The binding site on the ubiquitin-like protein ATG12 from Stramenopiles poses a problem of mixed chemistry. A short helix and its flanking loops place phenylalanine, leucine and cysteine beside several acidic side chains, so a binder must cover nonpolar surface while accommodating negative charge.

The target sequence is: MSDPSSENANTNGQGNPAAEEKVKVHFVAVGSAPMMKKTKFQIGADQRFSSVITFLRKILKLSGTGSSLFLYCNSAFAPGPDECVGDLRDCFNVRGELVINYSLQEAWG

The starting design is a helical minibinder of 90 residues: SMLSPPVRAELRALLTQLAAAIEEDRELSQAVKQHLKRLIIRVMAAINTPDAARYIRAIEDLYREVRRLSDSPEEGRLVREIRRIIFENS

Folding the sequences together gives this model.
Amino acid sequence: MSDPSSENANTNGQGNPAAEEKVKVHFVAVGSAPMMKKTKFQIGADQRFSSVITFLRKILKLSGTGSSLFLYCNSAFAPGPDECVGDLRDCFNVRGELVINYSLQEAWG
Amino acid sequence: SMLSPPVRAELRALLTQLAAAIEEDRELSQAVKQHLKRLIIRVMAAINTPDAARYIRAIEDLYREVRRLSDSPEEGRLVREIRRIIFENS
């Protein structure tokens, strides 16, 4: 945990588990969005939501296309790009997972 | 000023409990639950910064909206406790 494999800049009081912490993210397609064979991923708790967006766009082969992709927690909460994945997990935890719906169309307005 | 790590850990635990209580509150609409959780996220982010004006503003917003929108004694108690800890340590 405090060993070199866990992080660069350690500020841990008890070996800083947050530097290695992962959140299980479950992507769920909505509407016409492409379904994926693998839908659950481990994403670092300290990552910003913008990294989740970039990651999903790569998996869906939308990188560099300009195509719209909309991501929501709990069917309607659109996370901000600077919001932390660990904070979202803590607020929208569903049986230990962060469930993220994705759509090619803006769902609510 | 930066809140100490033990204080931030205590606050995060209480904010997580509040989010769970809100999710399980059958008297709240889904729109209200989402609104309150947005405010909780803002507090979680703000307490990780040295900007006391930011985390004081975030907790005042959350406190005001929980009191306005929820009749739950548990949710009220949790948000009062979070507010108290922030003001005592800011």

All structures and outcomes described here are computed predictions, and none has been measured experimentally. Each mutant is made from, and compared with, the current lead, the highest-ranked design up to that point.

## Mutant 1: position 34

The first substitution is Q to N at position 34, in the binder's second helix, where glutamine rests against target A76. The modelled interface improves, and N34 is carried forward. Asparagine contacts target F77 instead, while binder I41 gains F77 and loses target D87 and L88. The shorter amide may let the helix settle better against the loop.

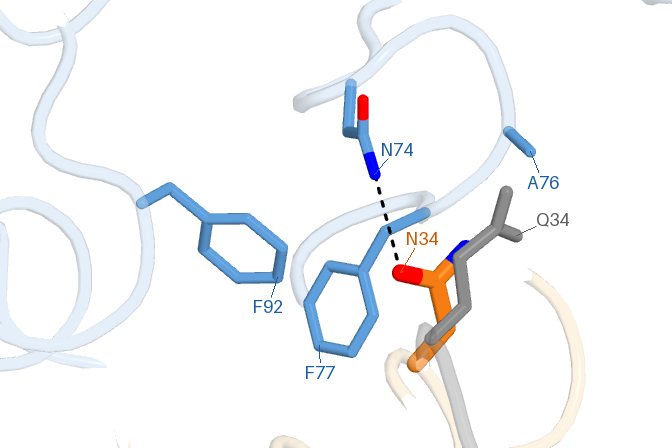
Q to N at position 34, with the old side chain in gray, the new in orange, and target N74, A76, F77 and F92 in blue. Each close-up shows one of several predicted models, with close polar atoms joined by dashes; some don't hold up in repeat predictions, and the text doesn't count them.

## Mutant 2: positions 44 and 45

This mutant combines M to A at position 44 with A to I at position 45, both in helix 2. Methionine lies against target D87 and C91, and alanine only grazes D87. The pair is predicted to be severely harmful, and no reliable binding arrangement emerges. Lost methionine packing or added bulk next door could be responsible.

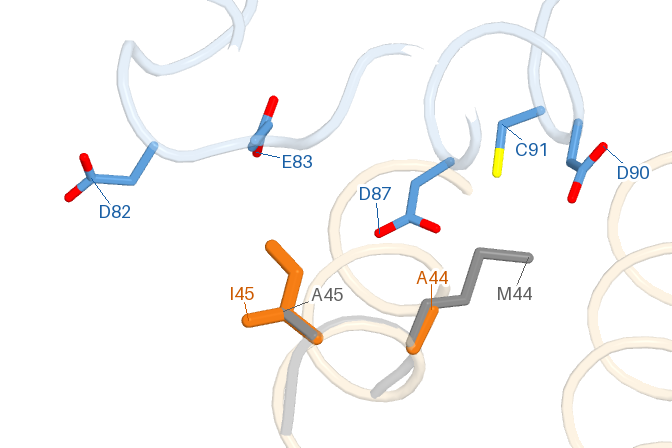
M to A at position 44 and A to I at position 45, overlaid on the lead's pose near target D87, D90 and C91.

## Mutant 3: position 34

N to W at position 34 replaces the small amide that touches target F77. The modelled interface deteriorates, so N34 stays. Tryptophan reaches target A76, F77 and F92, and contacts alone do not explain the decline. Since asparagine outranks both glutamine and tryptophan, a compact residue seems to fit best.

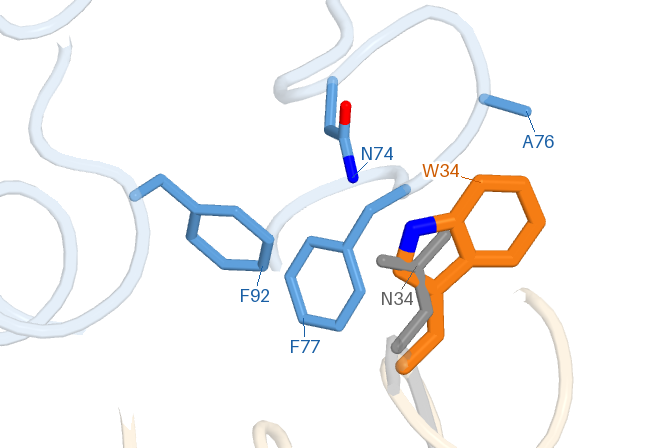
N to W at position 34, beside target A76, F77 and F92.

## Mutant 4: position 44

M to R at position 44 puts a positive charge where methionine covers target D87 and C91. The modelled interface deteriorates sharply, and the binder cannot be placed with confidence. Despite the nearby acid, this position probably needs a long nonpolar chain, which neither arginine nor alanine supplies.

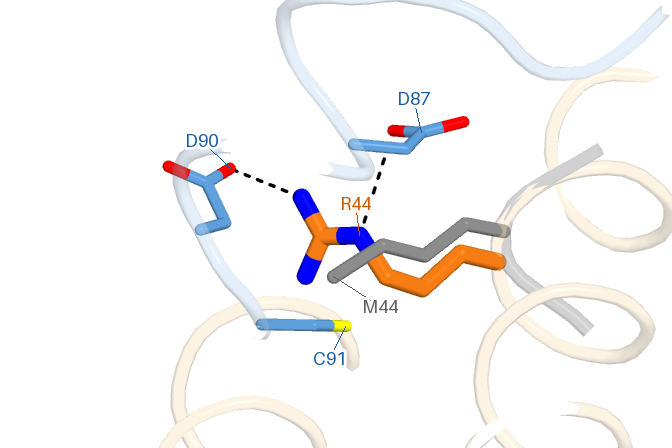
M to R at position 44, near target D87, D90 and C91.

## Mutant 5: position 38

The substitution is R to I at position 38, in helix 2. Arginine lies against target F77, hydrogen bonds to the A78 backbone and forms a salt bridge with E83. The change is predicted to be very harmful. Isoleucine keeps only the F77 contact, and binder N34 loses its own contact with that ring. In this lead, arginine's polar bonds appear to anchor the helix to the loop.

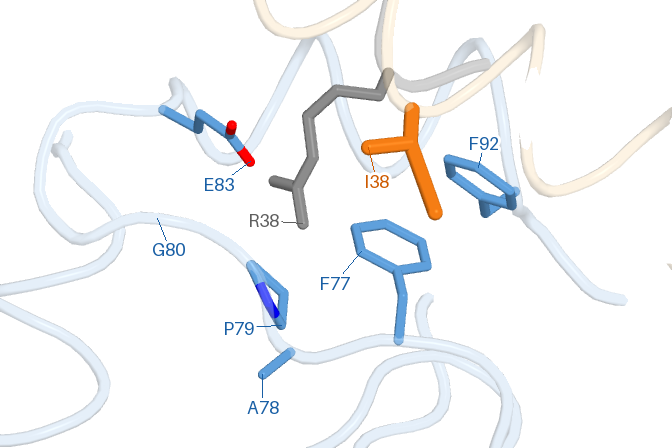
R to I at position 38, with target F77, A78 and E83.

## Mutant 6: position 41

I to L at position 41 exchanges isomers in helix 2, where isoleucine touches target F77, E83 and C91. The modelled interface improves, and L41 joins the current lead. Leucine retains those contacts and adds target D87 and L88. Branching farther from the backbone probably lets it fill the space against the target helix more completely.

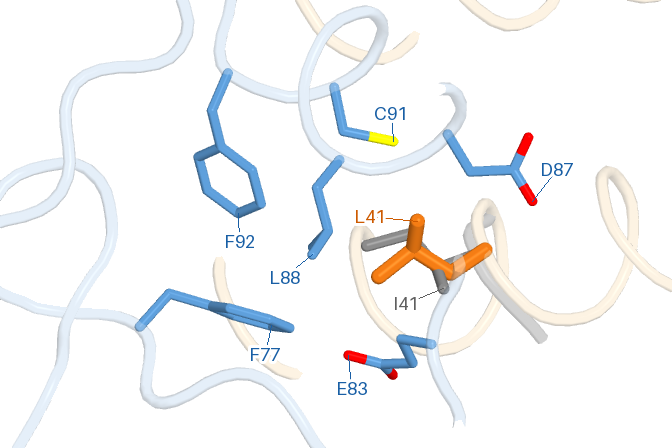
I to L at position 41, among target F77, E83, D87, L88 and C91.

## Mutant 7: position 23

In helix 1, E to N at position 23 replaces a glutamate that just brushes target N74. This is predicted to be harmful, and E23 is retained. Asparagine gains a hydrogen bond to the backbone of target C91, which leaves the outcome unexplained. In general, such a bond need not repay the cost of removing water from its partners.

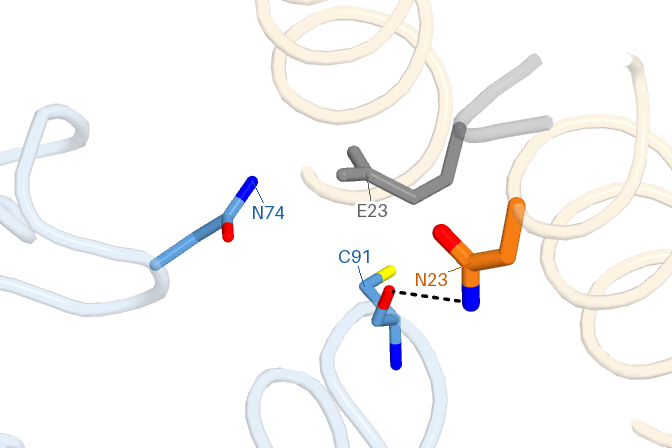
E to N at position 23, near target N74 and C91.

## Mutant 8: position 61

D to E at position 61 lengthens an acidic side chain in helix 3 that has no persistent contact with the target. The substitution is predicted to be harmless but is not adopted. Glutamate also stays clear of the target, so preserving the charge here presumably changes little.

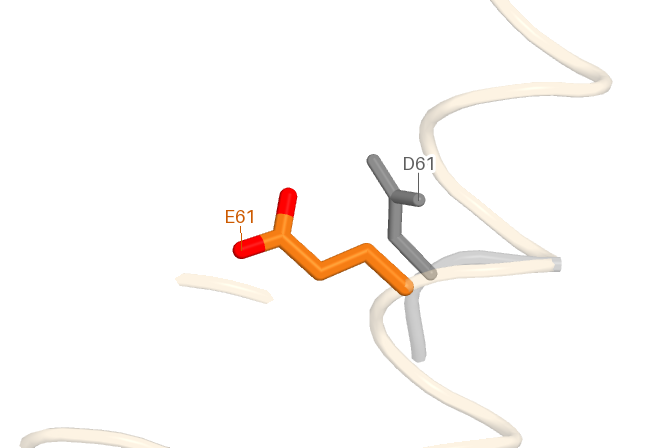
D to E at position 61, with no target residue near enough to draw.

## Mutant 9: positions 16 and 37

T to Y at position 16, in helix 1, accompanies K to I at position 37, in helix 2. Threonine touches target D90, while lysine lies against F92 and hydrogen bonds to the C91 backbone. The modelled interface deteriorates greatly.

Tyrosine meets target C91 and bonds to the N93 backbone, and isoleucine contacts F77 and F92. Binder R12 gains packing against target D90, but binder A19 leaves C91 and binder R38 loses its salt bridge to E83. The bulky tyrosine may shift the binder, although neither substitution is tested alone.

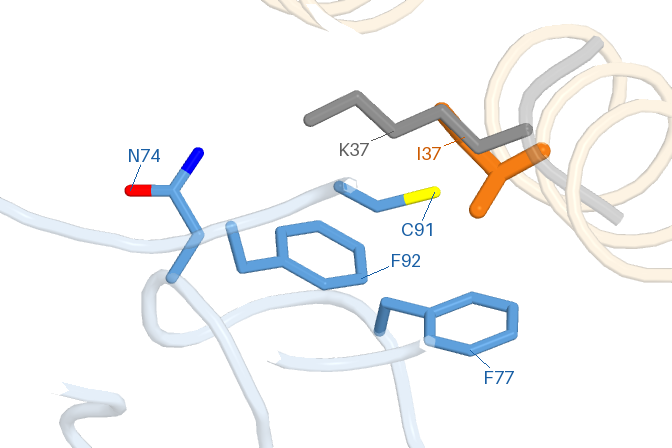
K to I at position 37, with target N74, F77, C91 and F92.

## Mutant 10: positions 37 and 48

Here K to I at position 37 is paired with N to K at position 48, farther along helix 2. K37 engages target F92 and the C91 backbone, whereas N48 has no lasting target partner. The combination is predicted to be helpful, and both substitutions are carried forward.

Isoleucine covers target F77, C91 and F92, the new lysine forms a salt bridge with D87, and binder E23 now touches F92. Nonpolar packing and charge pairing may both contribute, but their shares cannot be separated.

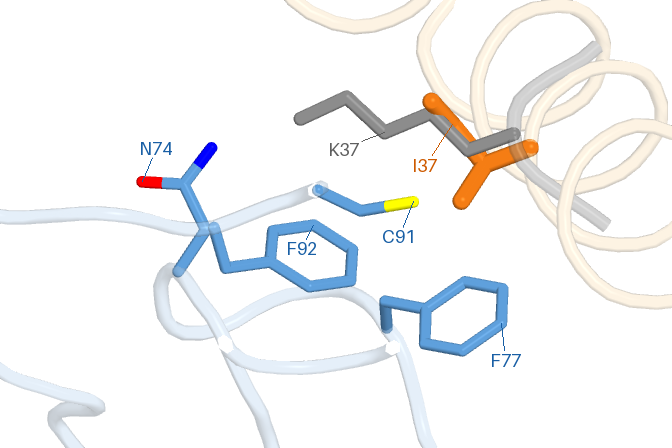
K to I at position 37, facing target F77, C91 and F92.

## Mutant 11: position 38

R to I at position 38 is now made in the current lead, where arginine still engages target F77, the A78 backbone and E83. The modelled interface is essentially unchanged, and R38 stays. Isoleucine again keeps only F77, but this time binder N34 holds its contact. The substitutions acquired since mutant 5, at positions 37, 41 and 48, may make the arginine's polar bonds dispensable.

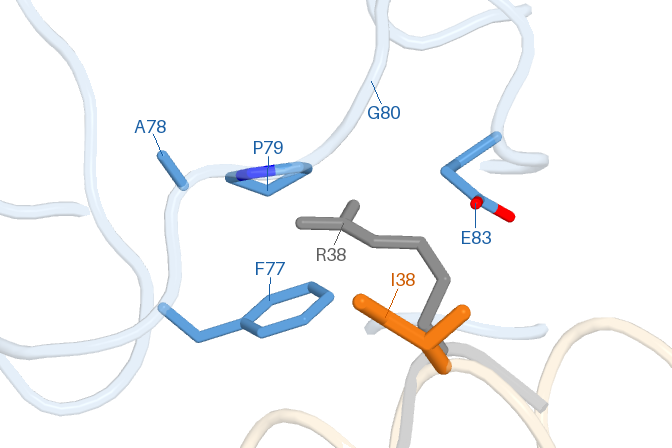
R to I at position 38, alongside target F77, A78 and E83.

## Mutant 12: position 41

L to V at position 41 shortens the side chain that spans target F77, E83, D87, L88 and C91. The modelled interface deteriorates. Valine reaches only E83, although binder M44 picks up target D90. Like isoleucine, valine branches next to the backbone, and it probably fills this space less well than leucine.

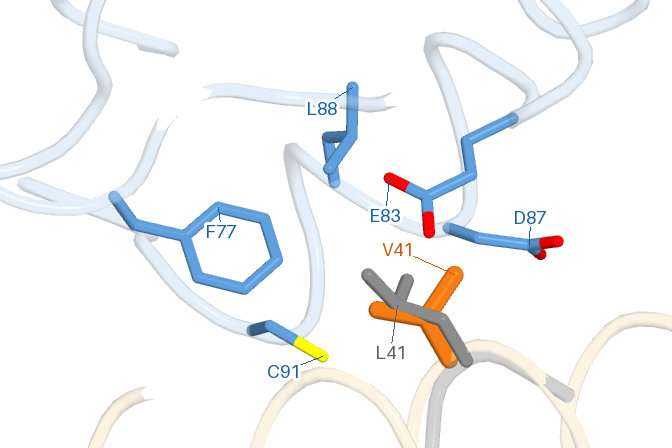
L to V at position 41, with target F77, E83, D87, L88 and C91.

## Mutant 13: positions 37 and 41

I to L at position 37 is combined with L to M at position 41. Both original residues touch target F77 and C91, with I37 also meeting F92 and L41 meeting E83, D87 and L88. Together the substitutions are predicted to be harmful. Position 37 loses C91, position 41 loses F77, and binder M44 also parts from C91. Because all these side chains are nonpolar, shape is the likely cause.

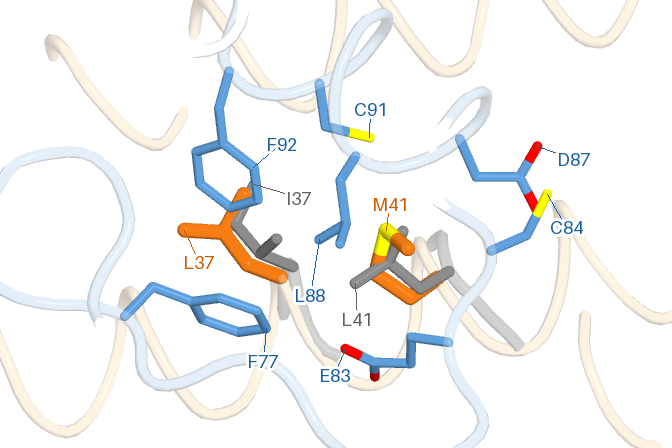
I to L at position 37 and L to M at position 41, around target F77, L88, C91 and F92.

## Mutant 14: positions 23 and 41

This mutant carries E to W at position 23 and L to K at position 41. Glutamate touches target F92, and leucine sits among F77, E83, D87, L88 and C91. The predicted effect is severely harmful, with no dependable model of the complex. Burying a charge in place of leucine is a plausible cause, though tryptophan may contribute.

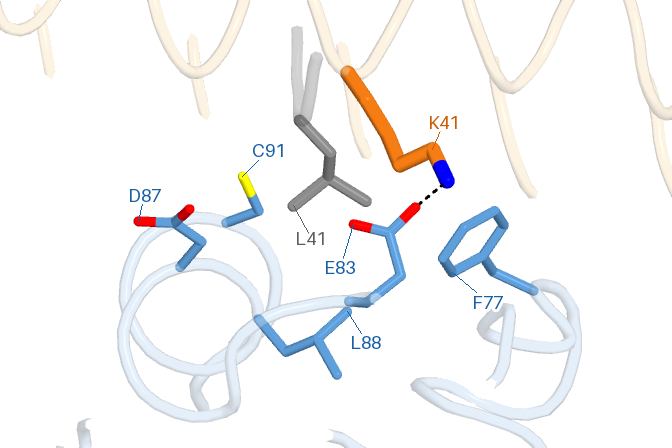
L to K at position 41, near target F77, E83, D87, L88 and C91.

## Mutant 15: position 48

K to R at position 48 exchanges the basic residue paired with target D87. The change is predicted to be harmless, and the current lead keeps K48. Arginine preserves the salt bridge and also touches target C84, suggesting that charge matters more here than extra packing.

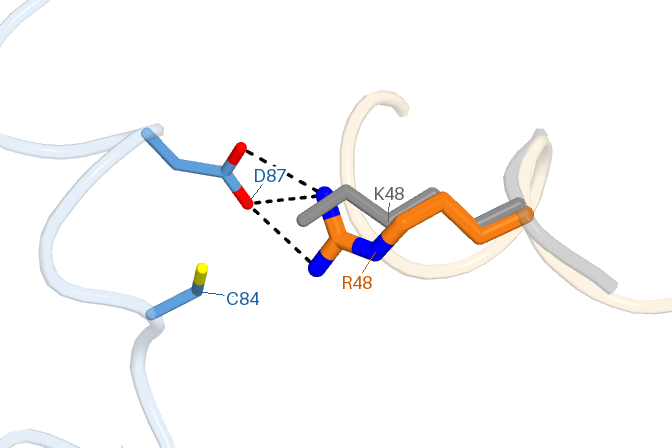
K to R at position 48, beside target C84 and D87.

## Mutant 16: positions 12 and 37

R to L at position 12, in helix 1, comes with I to W at position 37. Arginine bridges target D87 and D90 while lying near the similarly charged R89, and isoleucine covers F77, C91 and F92. The modelled interface holds about level, and neither substitution is adopted.

Leucine rests against target D90, giving up both the salt bridges and the potential repulsion. Tryptophan keeps isoleucine's partners, while binder E23 loses target F92. The individual effects may be small or may cancel.

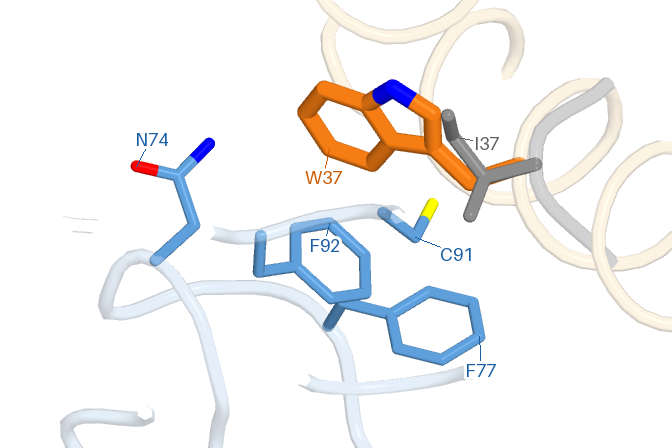
I to W at position 37, with target F77, C91 and F92.

## The resulting design

The best design overall is mutant 10, whose modelled interface is confidently predicted and greatly improved over the start. It carries Q to N at position 34, K to I at position 37, I to L at position 41 and N to K at position 48.

Its sequence is: SMLSPPVRAELRALLTQLAAAIEEDRELSQAVKNHLIRLILRVMAAIKTPDAARYIRAIEDLYREVRRLSDSPEEGRLVREIRRIIFENS

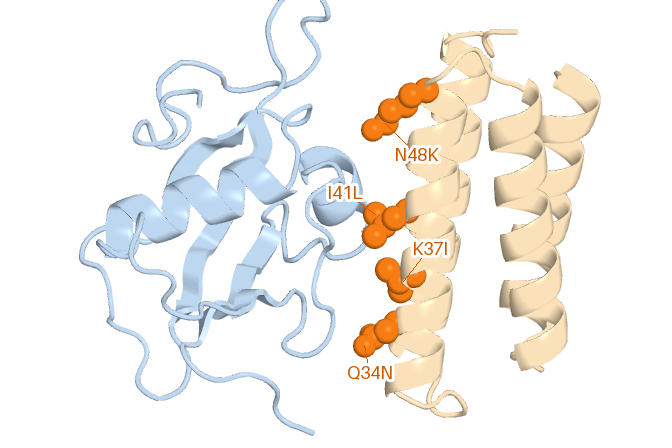
The final complex, with the target in pale blue, the binder in pale orange and side chains that differ from the start as orange spheres.

The predictions favor a nonpolar stripe along binder helix 2, formed by I37, L41 and M44, that covers target F77, L88, C91 and F92. Leucine suits position 41 better than isoleucine or valine, and methionine is preferred at 44. Position 37 accepts isoleucine and, in one paired mutant, tryptophan. Beside this stripe, a compact asparagine at 34 meets target F77 and, in the final model, the A76 backbone, while binder T16, A19 and E23 add contacts from helix 1.

Around that core, the favored design sets basic residues against the target's acids: R38 against E83, lysine at 48 (or equally arginine) against D87, and R12 against D87 and D90. Individual salt bridges appear replaceable in some backgrounds, although losing R38 is very costly in an earlier lead. The predictions argue against charge at 41 or 44, shortening either side chain, tryptophan at 34, asparagine at 23 and, less certainly, a large aromatic at 16.